# Tuning a nanobody against a ribosome-associated heat shock protein

The target is a Sphingomonadales ribosome-associated heat shock protein implicated in recycling the 50S subunit: MRLDRLLVYLRLARTRSRACAFIEEGHIRLNGRHVRRAKEEIGIGDILVLPWGDGVRIIEILSLPDRRGPPGMARSHYRELDRSAQSAIAPNQTDD

The starting nanobody (VHH) is: QVQLVESGGGSVQPGESLRLSCQASGRGVSIFRTAWYRQAPGKQRELVARITISDITKYGDSAWGRFTISRDNTRNTVYLQMTSLNVEDTAVYYCNGEAWDERVPYGWVSYWGRGTQVTVSS

Computed backbone of the complex, before any changes:
Amino acid sequence: MRLDRLLVYLRLARTRSRACAFIEEGHIRLNGRHVRRAKEEIGIGDILVLPWGDGVRIIEILSLPDRRGPPGMARSHYRELDRSAQSAIAPNQTDD
Amino acid sequence: QVQLVESGGGSVQPGESLRLSCQASGRGVSIFRTAWYRQAPGKQRELVARITISDITKYGDSAWGRFTISRDNTRNTVYLQMTSLNVEDTAVYYCNGEAWDERVPYGWVSYWGRGTQVTVSS
């Protein structure tokens, strides 16, 4: 699925024109790689890092939307990843 | 400083099964995606299987219906169950983890294990 359409359908950009501009700034990462092309292909299990306010949002794509739906439906298509969370195969040891 | 340690490799006969394990150690980093890659002598490294923290999986062509990736978060371990092994599966198998660490420039970190040898021969 195209990244520009995905951002609109997920309600992460208001319009396709704004989504294209956002992507072309080159600050979005796809699986760690900076991307600039609005046509960039996005699939299930891909991880996006989006500039957002003074920081970033990290989202995993859980499913591909077929339209711009209500906000609840849009949020059901991705999972927000917590930058401080130990939710994957990560050790739970304190640092000495 | 996350370390990934593979285990479970060895020598088997065609048709047999092996389970590989990748265990993470270290602290302060969440791994969002874990993958198994393999590299046979004279060939390029190829994706075998990948799993995310949401249990979304992807399999490379070589794993087609024979391999299963899974994770056990309570043991900080990702497994690759390999069945119906053949000689073409002989390779070094590598665990890869991709994570975000705010303390690192650019934030994105890719970790690799040393690899574990799988040999299938009659």

The site combines hydrophobic strand residues (target I47, V49, V56 and I58) and nearby L81 with polar partners such as R29, N31, E60 and R79. Numbering runs sequentially along each chain and follows no antibody scheme. All structures and binding effects here are computed, and none has been tested experimentally.

Each candidate is made from the running best, initially the starting nanobody, and compared with it.

## CDR1 and its neighbouring loops

The first candidate combines I31F and Y106K, and the complex is predicted to be far less tight. Binder I31 originally rests against target I89, while the Y106 backbone hydrogen-bonds to target R29. The variant cannot be placed reliably, so its contacts are unknown and neither substitution can be singled out.

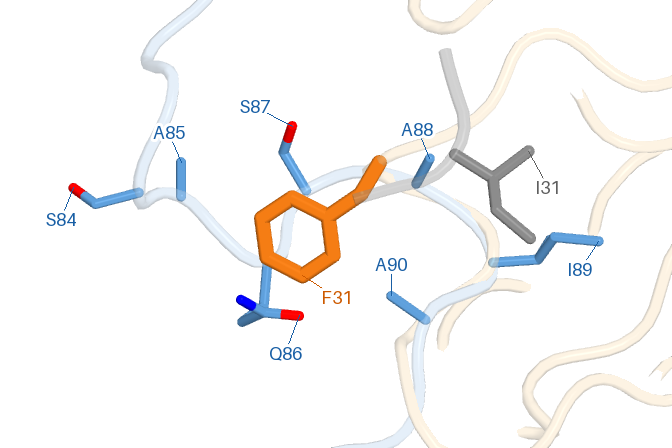
I31F laid onto the earlier pose, with the old side chain gray, the new one orange and target residues S84 to A90 blue. Only one of the repeated predictions is pictured each time, with dashes for its possible hydrogen bonds; the text goes by what most predictions agree on, which may be fewer bonds.

Next come F32Y and I53S, which I expect to weaken binding greatly. Binder F32 sits among target I47, I58 and L81, and binder I53 touches target L81 and A88. No dependable pose emerges, but adding hydroxyls and removing hydrocarbon plausibly suits this greasy patch poorly.

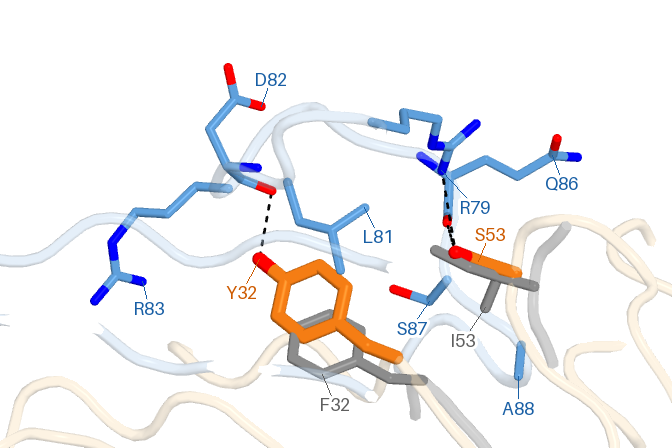
F32Y and I53S near target R79, L81 and A88.

With F32W and T52W, the predicted effect is strongly detrimental. Binder T52 fits against target G45 and E60 and hydrogen-bonds to the latter. Tryptophan may be too bulky there or at position 32, although the variant's placement is too uncertain to show a clash.

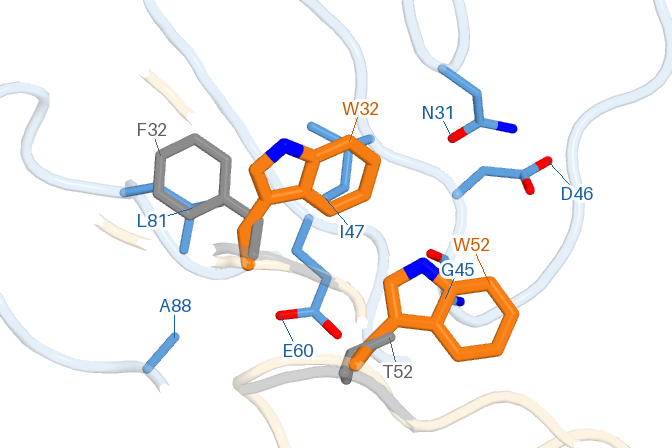
F32W and T52W laid onto the earlier pose, beside target G45, I47, E60 and L81.

The T52N and Y106H variant is predicted to bind far less tightly than the running best. Asparagine could in principle replace threonine's hydrogen bond to target E60, but it differs in reach and lacks the methyl group. Without a credible pose, I cannot separate that from the CDR3 change beside target R29.

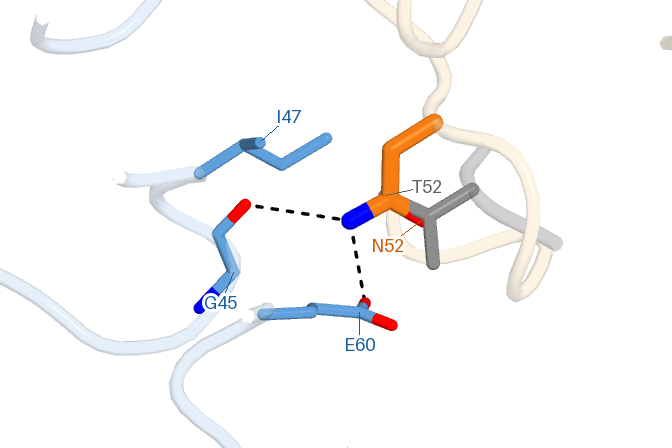
T52N with target G45, I47 and E60.

For S30L alone, my expectation is much weaker binding. The starting serine hydrogen-bonds to the backbone of target Q86, and the leucine variant finds no convincing arrangement. A small polar side chain probably suits this spot better than a larger one that cannot hydrogen-bond.

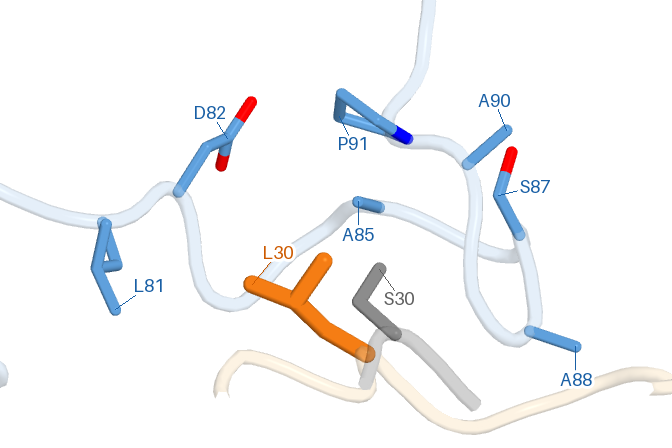
S30L among target L81, D82, A85 and S87.

## CDR3 and the hydrophobic strands

Pairing W108F with S110Q has a strongly unfavorable computed effect. Binder W108 covers target N31, G32, I47 and V49, whereas binder S110 makes no lasting contact. That makes the smaller ring a suspect, but the substitutions come together and the new contacts are unresolved.

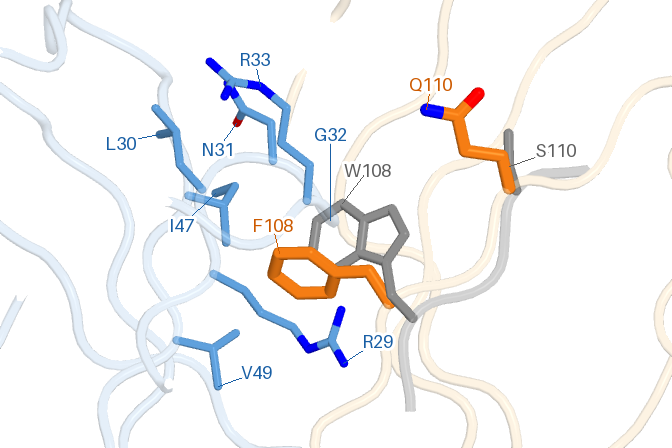
W108F and S110Q with target R29, N31, G32, I47 and V49.

The E102Y complex is predicted to be less tight than the running best. Binder E102 only grazes target R83, and the tyrosine variant has no trustworthy pose. Opposite charges attract even without close packing, so losing the carboxylate may explain the drop.

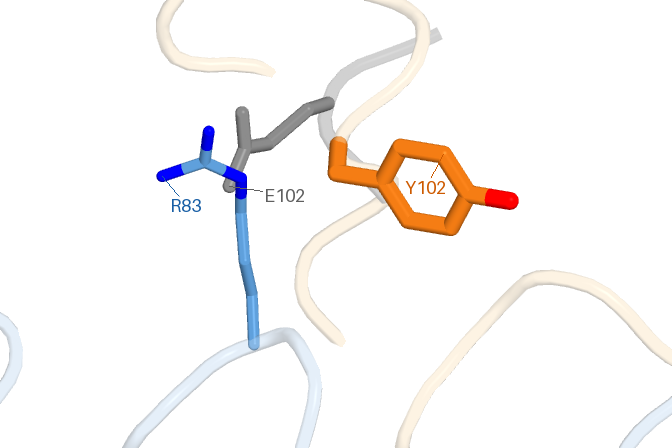
E102Y beside target R83.

I expect W100Y to weaken binding. The tryptophan spans target R29, V49, V56, I58 and R83, while tyrosine reaches only V49 and I58. Binder R33 also loses its hydrogen bond to target N31, and binder W108 comes off target V49. The broad indole seems to cover this surface in a way a single ring cannot.

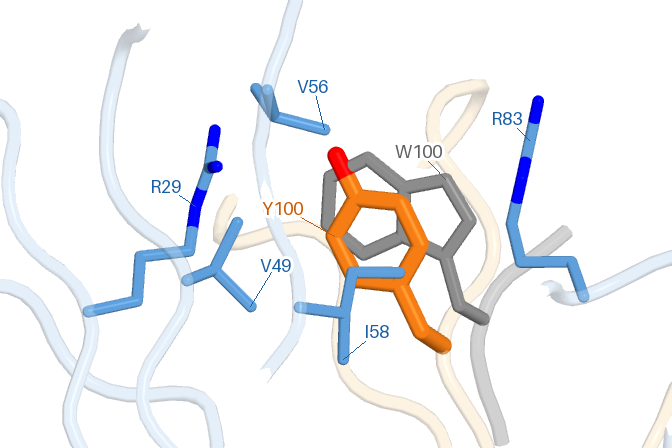
W100Y with target R29, V49, V56, I58 and R83.

The modelled effect of W108Y is severely detrimental. The indole's fit across target N31, G32, I47 and V49 gives way to an uncertain placement. This substitution stands alone, so it suggests that position 108 needs tryptophan's size or shape as well as its aromatic character.

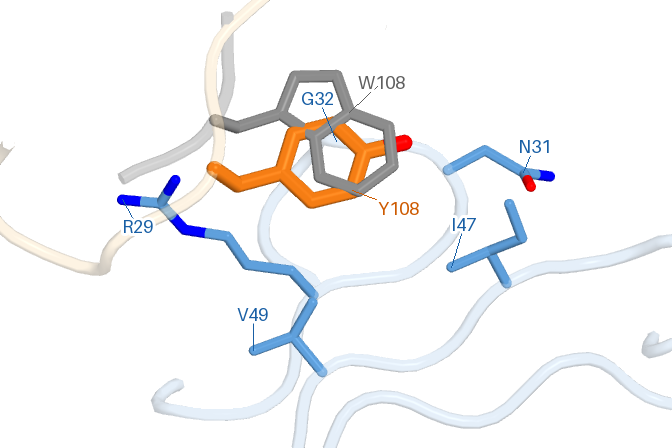
W108Y with target R29, N31, G32, I47 and V49.

## CDR1 and CDR2 around target L81

The candidate carrying F32L and D55G is predicted to bind about as tightly as the running best. Leucine keeps the contact with target I47 but loses I58 and L81, and binder position 55 has no steady partner before or after. An aromatic ring appears dispensable at 32, though the pair is not carried forward.

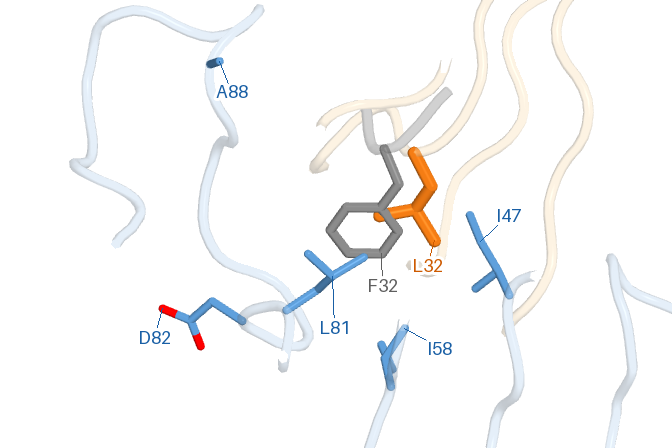
F32L with target I47, I58 and L81.

My prediction for F32E is much weaker binding. It puts a carboxylate where phenylalanine lay against target I47, I58 and L81. No reliable pose results, but burying a charge among hydrocarbons is usually costly, which would also explain why leucine seems tolerated.

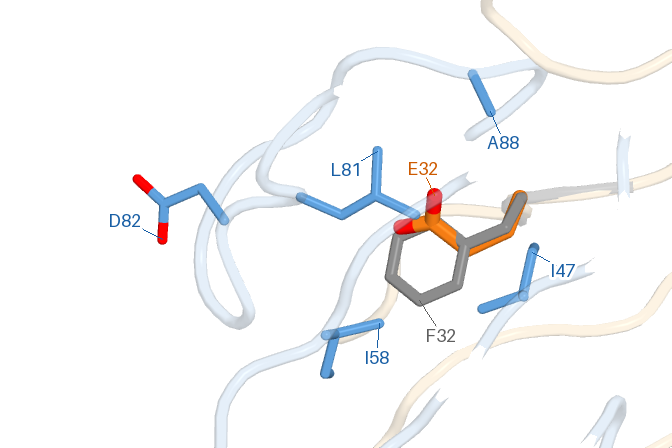
F32E laid onto the earlier pose, near target I47, I58, L81 and D82.

Together, S30Q and I56S have a strongly detrimental predicted effect. They alter both the serine bonded to the target Q86 backbone and the isoleucine lying on target I44, G45 and L62. Extra length at 30 or lost hydrophobic surface at 56 could be responsible, and the variant's placement is too doubtful to decide.

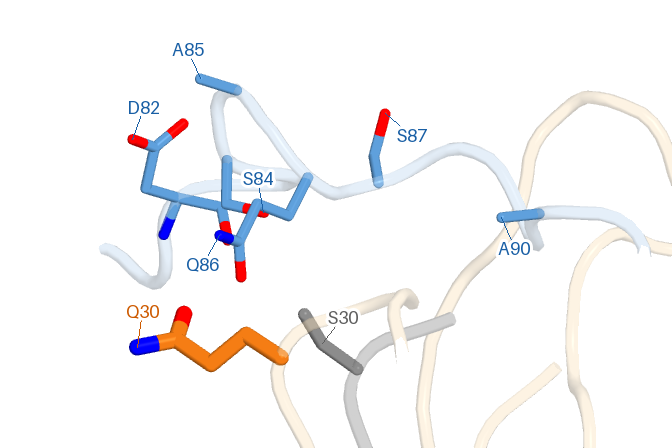
S30Q near target D82, S84, Q86 and S87.

With F32L and I53P, the complex is predicted to be tighter, and this becomes the running best. Binder L32 contacts target I47, I58 and L81, as phenylalanine did. Proline keeps the backbone hydrogen bond to target R79 and the contact with L81, giving up A88.

Elsewhere, binder S30 gains a hydrogen bond to the target D82 backbone and binder W108 reaches target R29, while framework N76 lets go of target A90. Proline may stiffen CDR2 in a useful shape, but it is never tested alone.

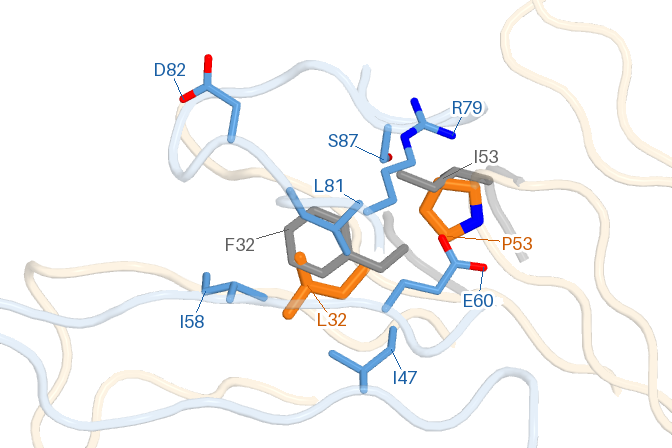
F32L and I53P with target I47, I58, R79 and L81.

## The polar rim: target R29, E60 and D82

Adding P105R and Y106G is expected to strengthen binding, and both are carried forward. Position 105 has no persistent contact as proline or arginine, and glycine retains the backbone hydrogen bond to target R29, which needs no tyrosine ring. The contacts do not explain the gain, though altered loop flexibility is a possibility.

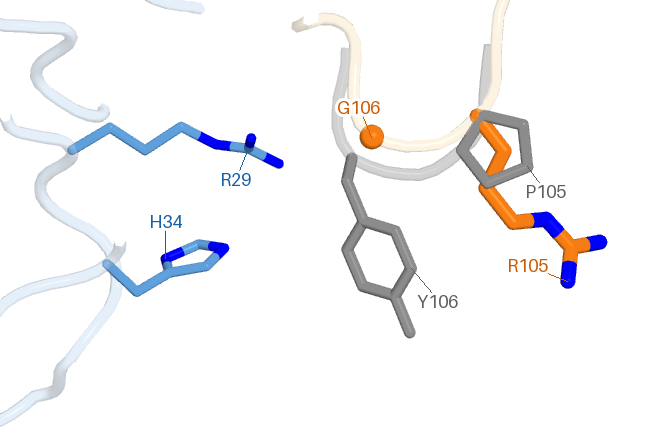
P105R and Y106G near target R29 and H34.

The computed effect of L32I with T52A is strongly unfavorable. Isoleucine touches target I47 and I58, just as leucine does in the running best. Alanine, however, loses the hydrogen bond to target E60 and only brushes that residue and G45.

Binder P53 picks up a contact with target E60, but binder S30 and R33 lose their respective holds on target D82 and I47. I suspect the missing threonine hydroxyl, although this pair cannot prove it.

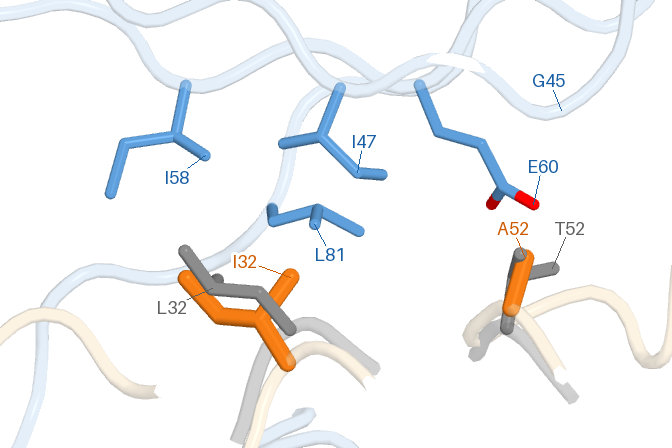
L32I and T52A with target G45, I47, I58 and E60.

The S30F and W108D variant is predicted to bind far less tightly. Phenylalanine lies against target R83 and Q86 but gives up serine's bond to the D82 backbone. Aspartate retains only target G32 from the tryptophan's wide footprint. Either loss could matter, and a new salt bridge from binder R33 to target D46 apparently fails to compensate.

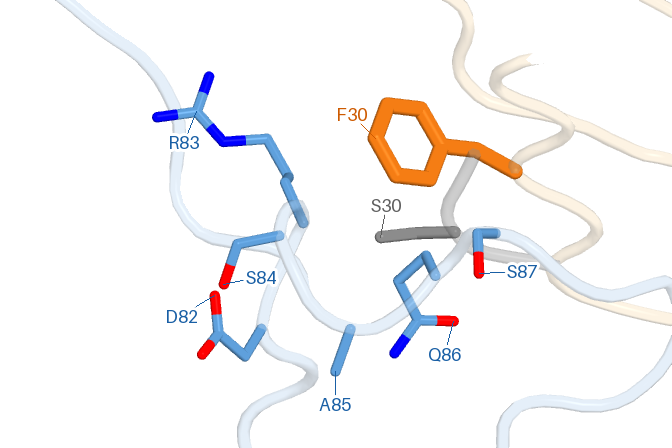
S30F beside target D82, R83 and Q86.

## Around target N31 and I47

Taking W108F alone, I expect weaker binding. Phenylalanine still meets target R29, N31, G32 and V49 but no longer reaches I47. This fits the other substitutions at 108: the full indole seems necessary to span both the target loop and the hydrophobic strand.

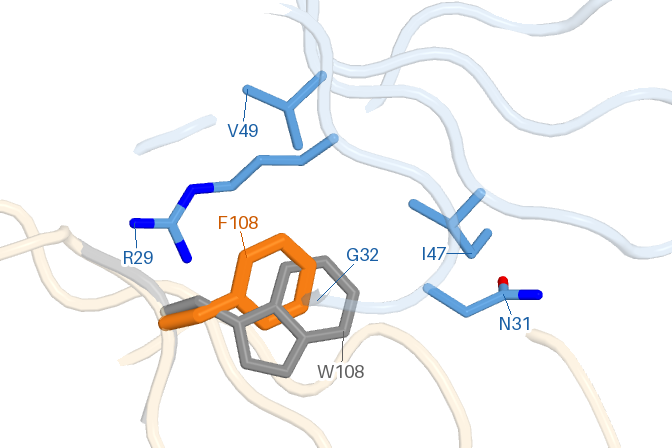
W108F with target R29, N31, G32, I47 and V49.

The predicted effect of R33T is favorable, and it joins the running best. Arginine lay against target N31 and I47, while threonine keeps only I47. Binder R50 now hydrogen-bonds to target N31 and the G45 backbone, so the shorter side chain may be making room for it.

Binder L32 loses its contact with target I47. A like-charge approach between binder R71 and target R79 also disappears, but that happens in some losing candidates too, so it is unlikely to be the whole explanation.

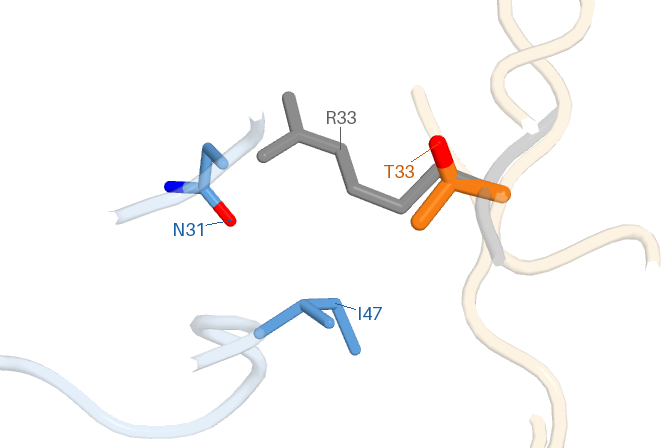
R33T with target N31 and I47.

## What this target wants from a binder

The best design overall carries F32L, R33T, I53P, P105R and Y106G. Its interface is modelled with confidence, and it is predicted to bind far better than the starting nanobody.

Its sequence is: QVQLVESGGGSVQPGESLRLSCQASGRGVSILTTAWYRQAPGKQRELVARITPSDITKYGDSAWGRFTISRDNTRNTVYLQMTSLNVEDTAVYYCNGEAWDERVRGGWVSYWGRGTQVTVSS

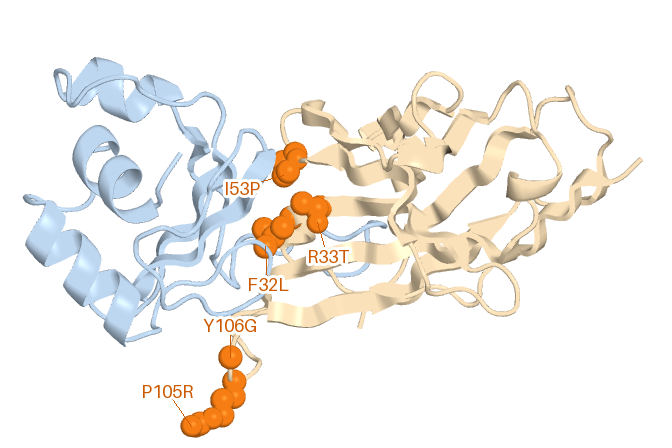
The whole final complex, with the target pale blue, the binder pale orange and the side chains that differ from the start as orange spheres.

The predictions favor tryptophan at both binder positions 100 and 108, covering target I47, V49, V56 and I58. They also favor glutamate at 102, which ends up in a salt bridge with target R83. Position 106 bonds to target R29 through its backbone, and glycine serves there alongside arginine at 105.

In CDR1, the preferred set is a small polar serine at 30 for the target backbone, leucine at 32 against target I58 and L81, and threonine at 33 on target I47. In CDR2, the best model has R50 bonding to target N31 and G45, T52 and S54 to target E60, and P53 and S54 to target R79. Binder I56 supplies hydrophobic contact with target I44 and L62.

The predictions argue against smaller rings at 100 or 108, a negative charge at 32, bulk at 30 and tyrosine at 102. Replacing T52 or I56 also looks risky, though that evidence comes only from paired substitutions.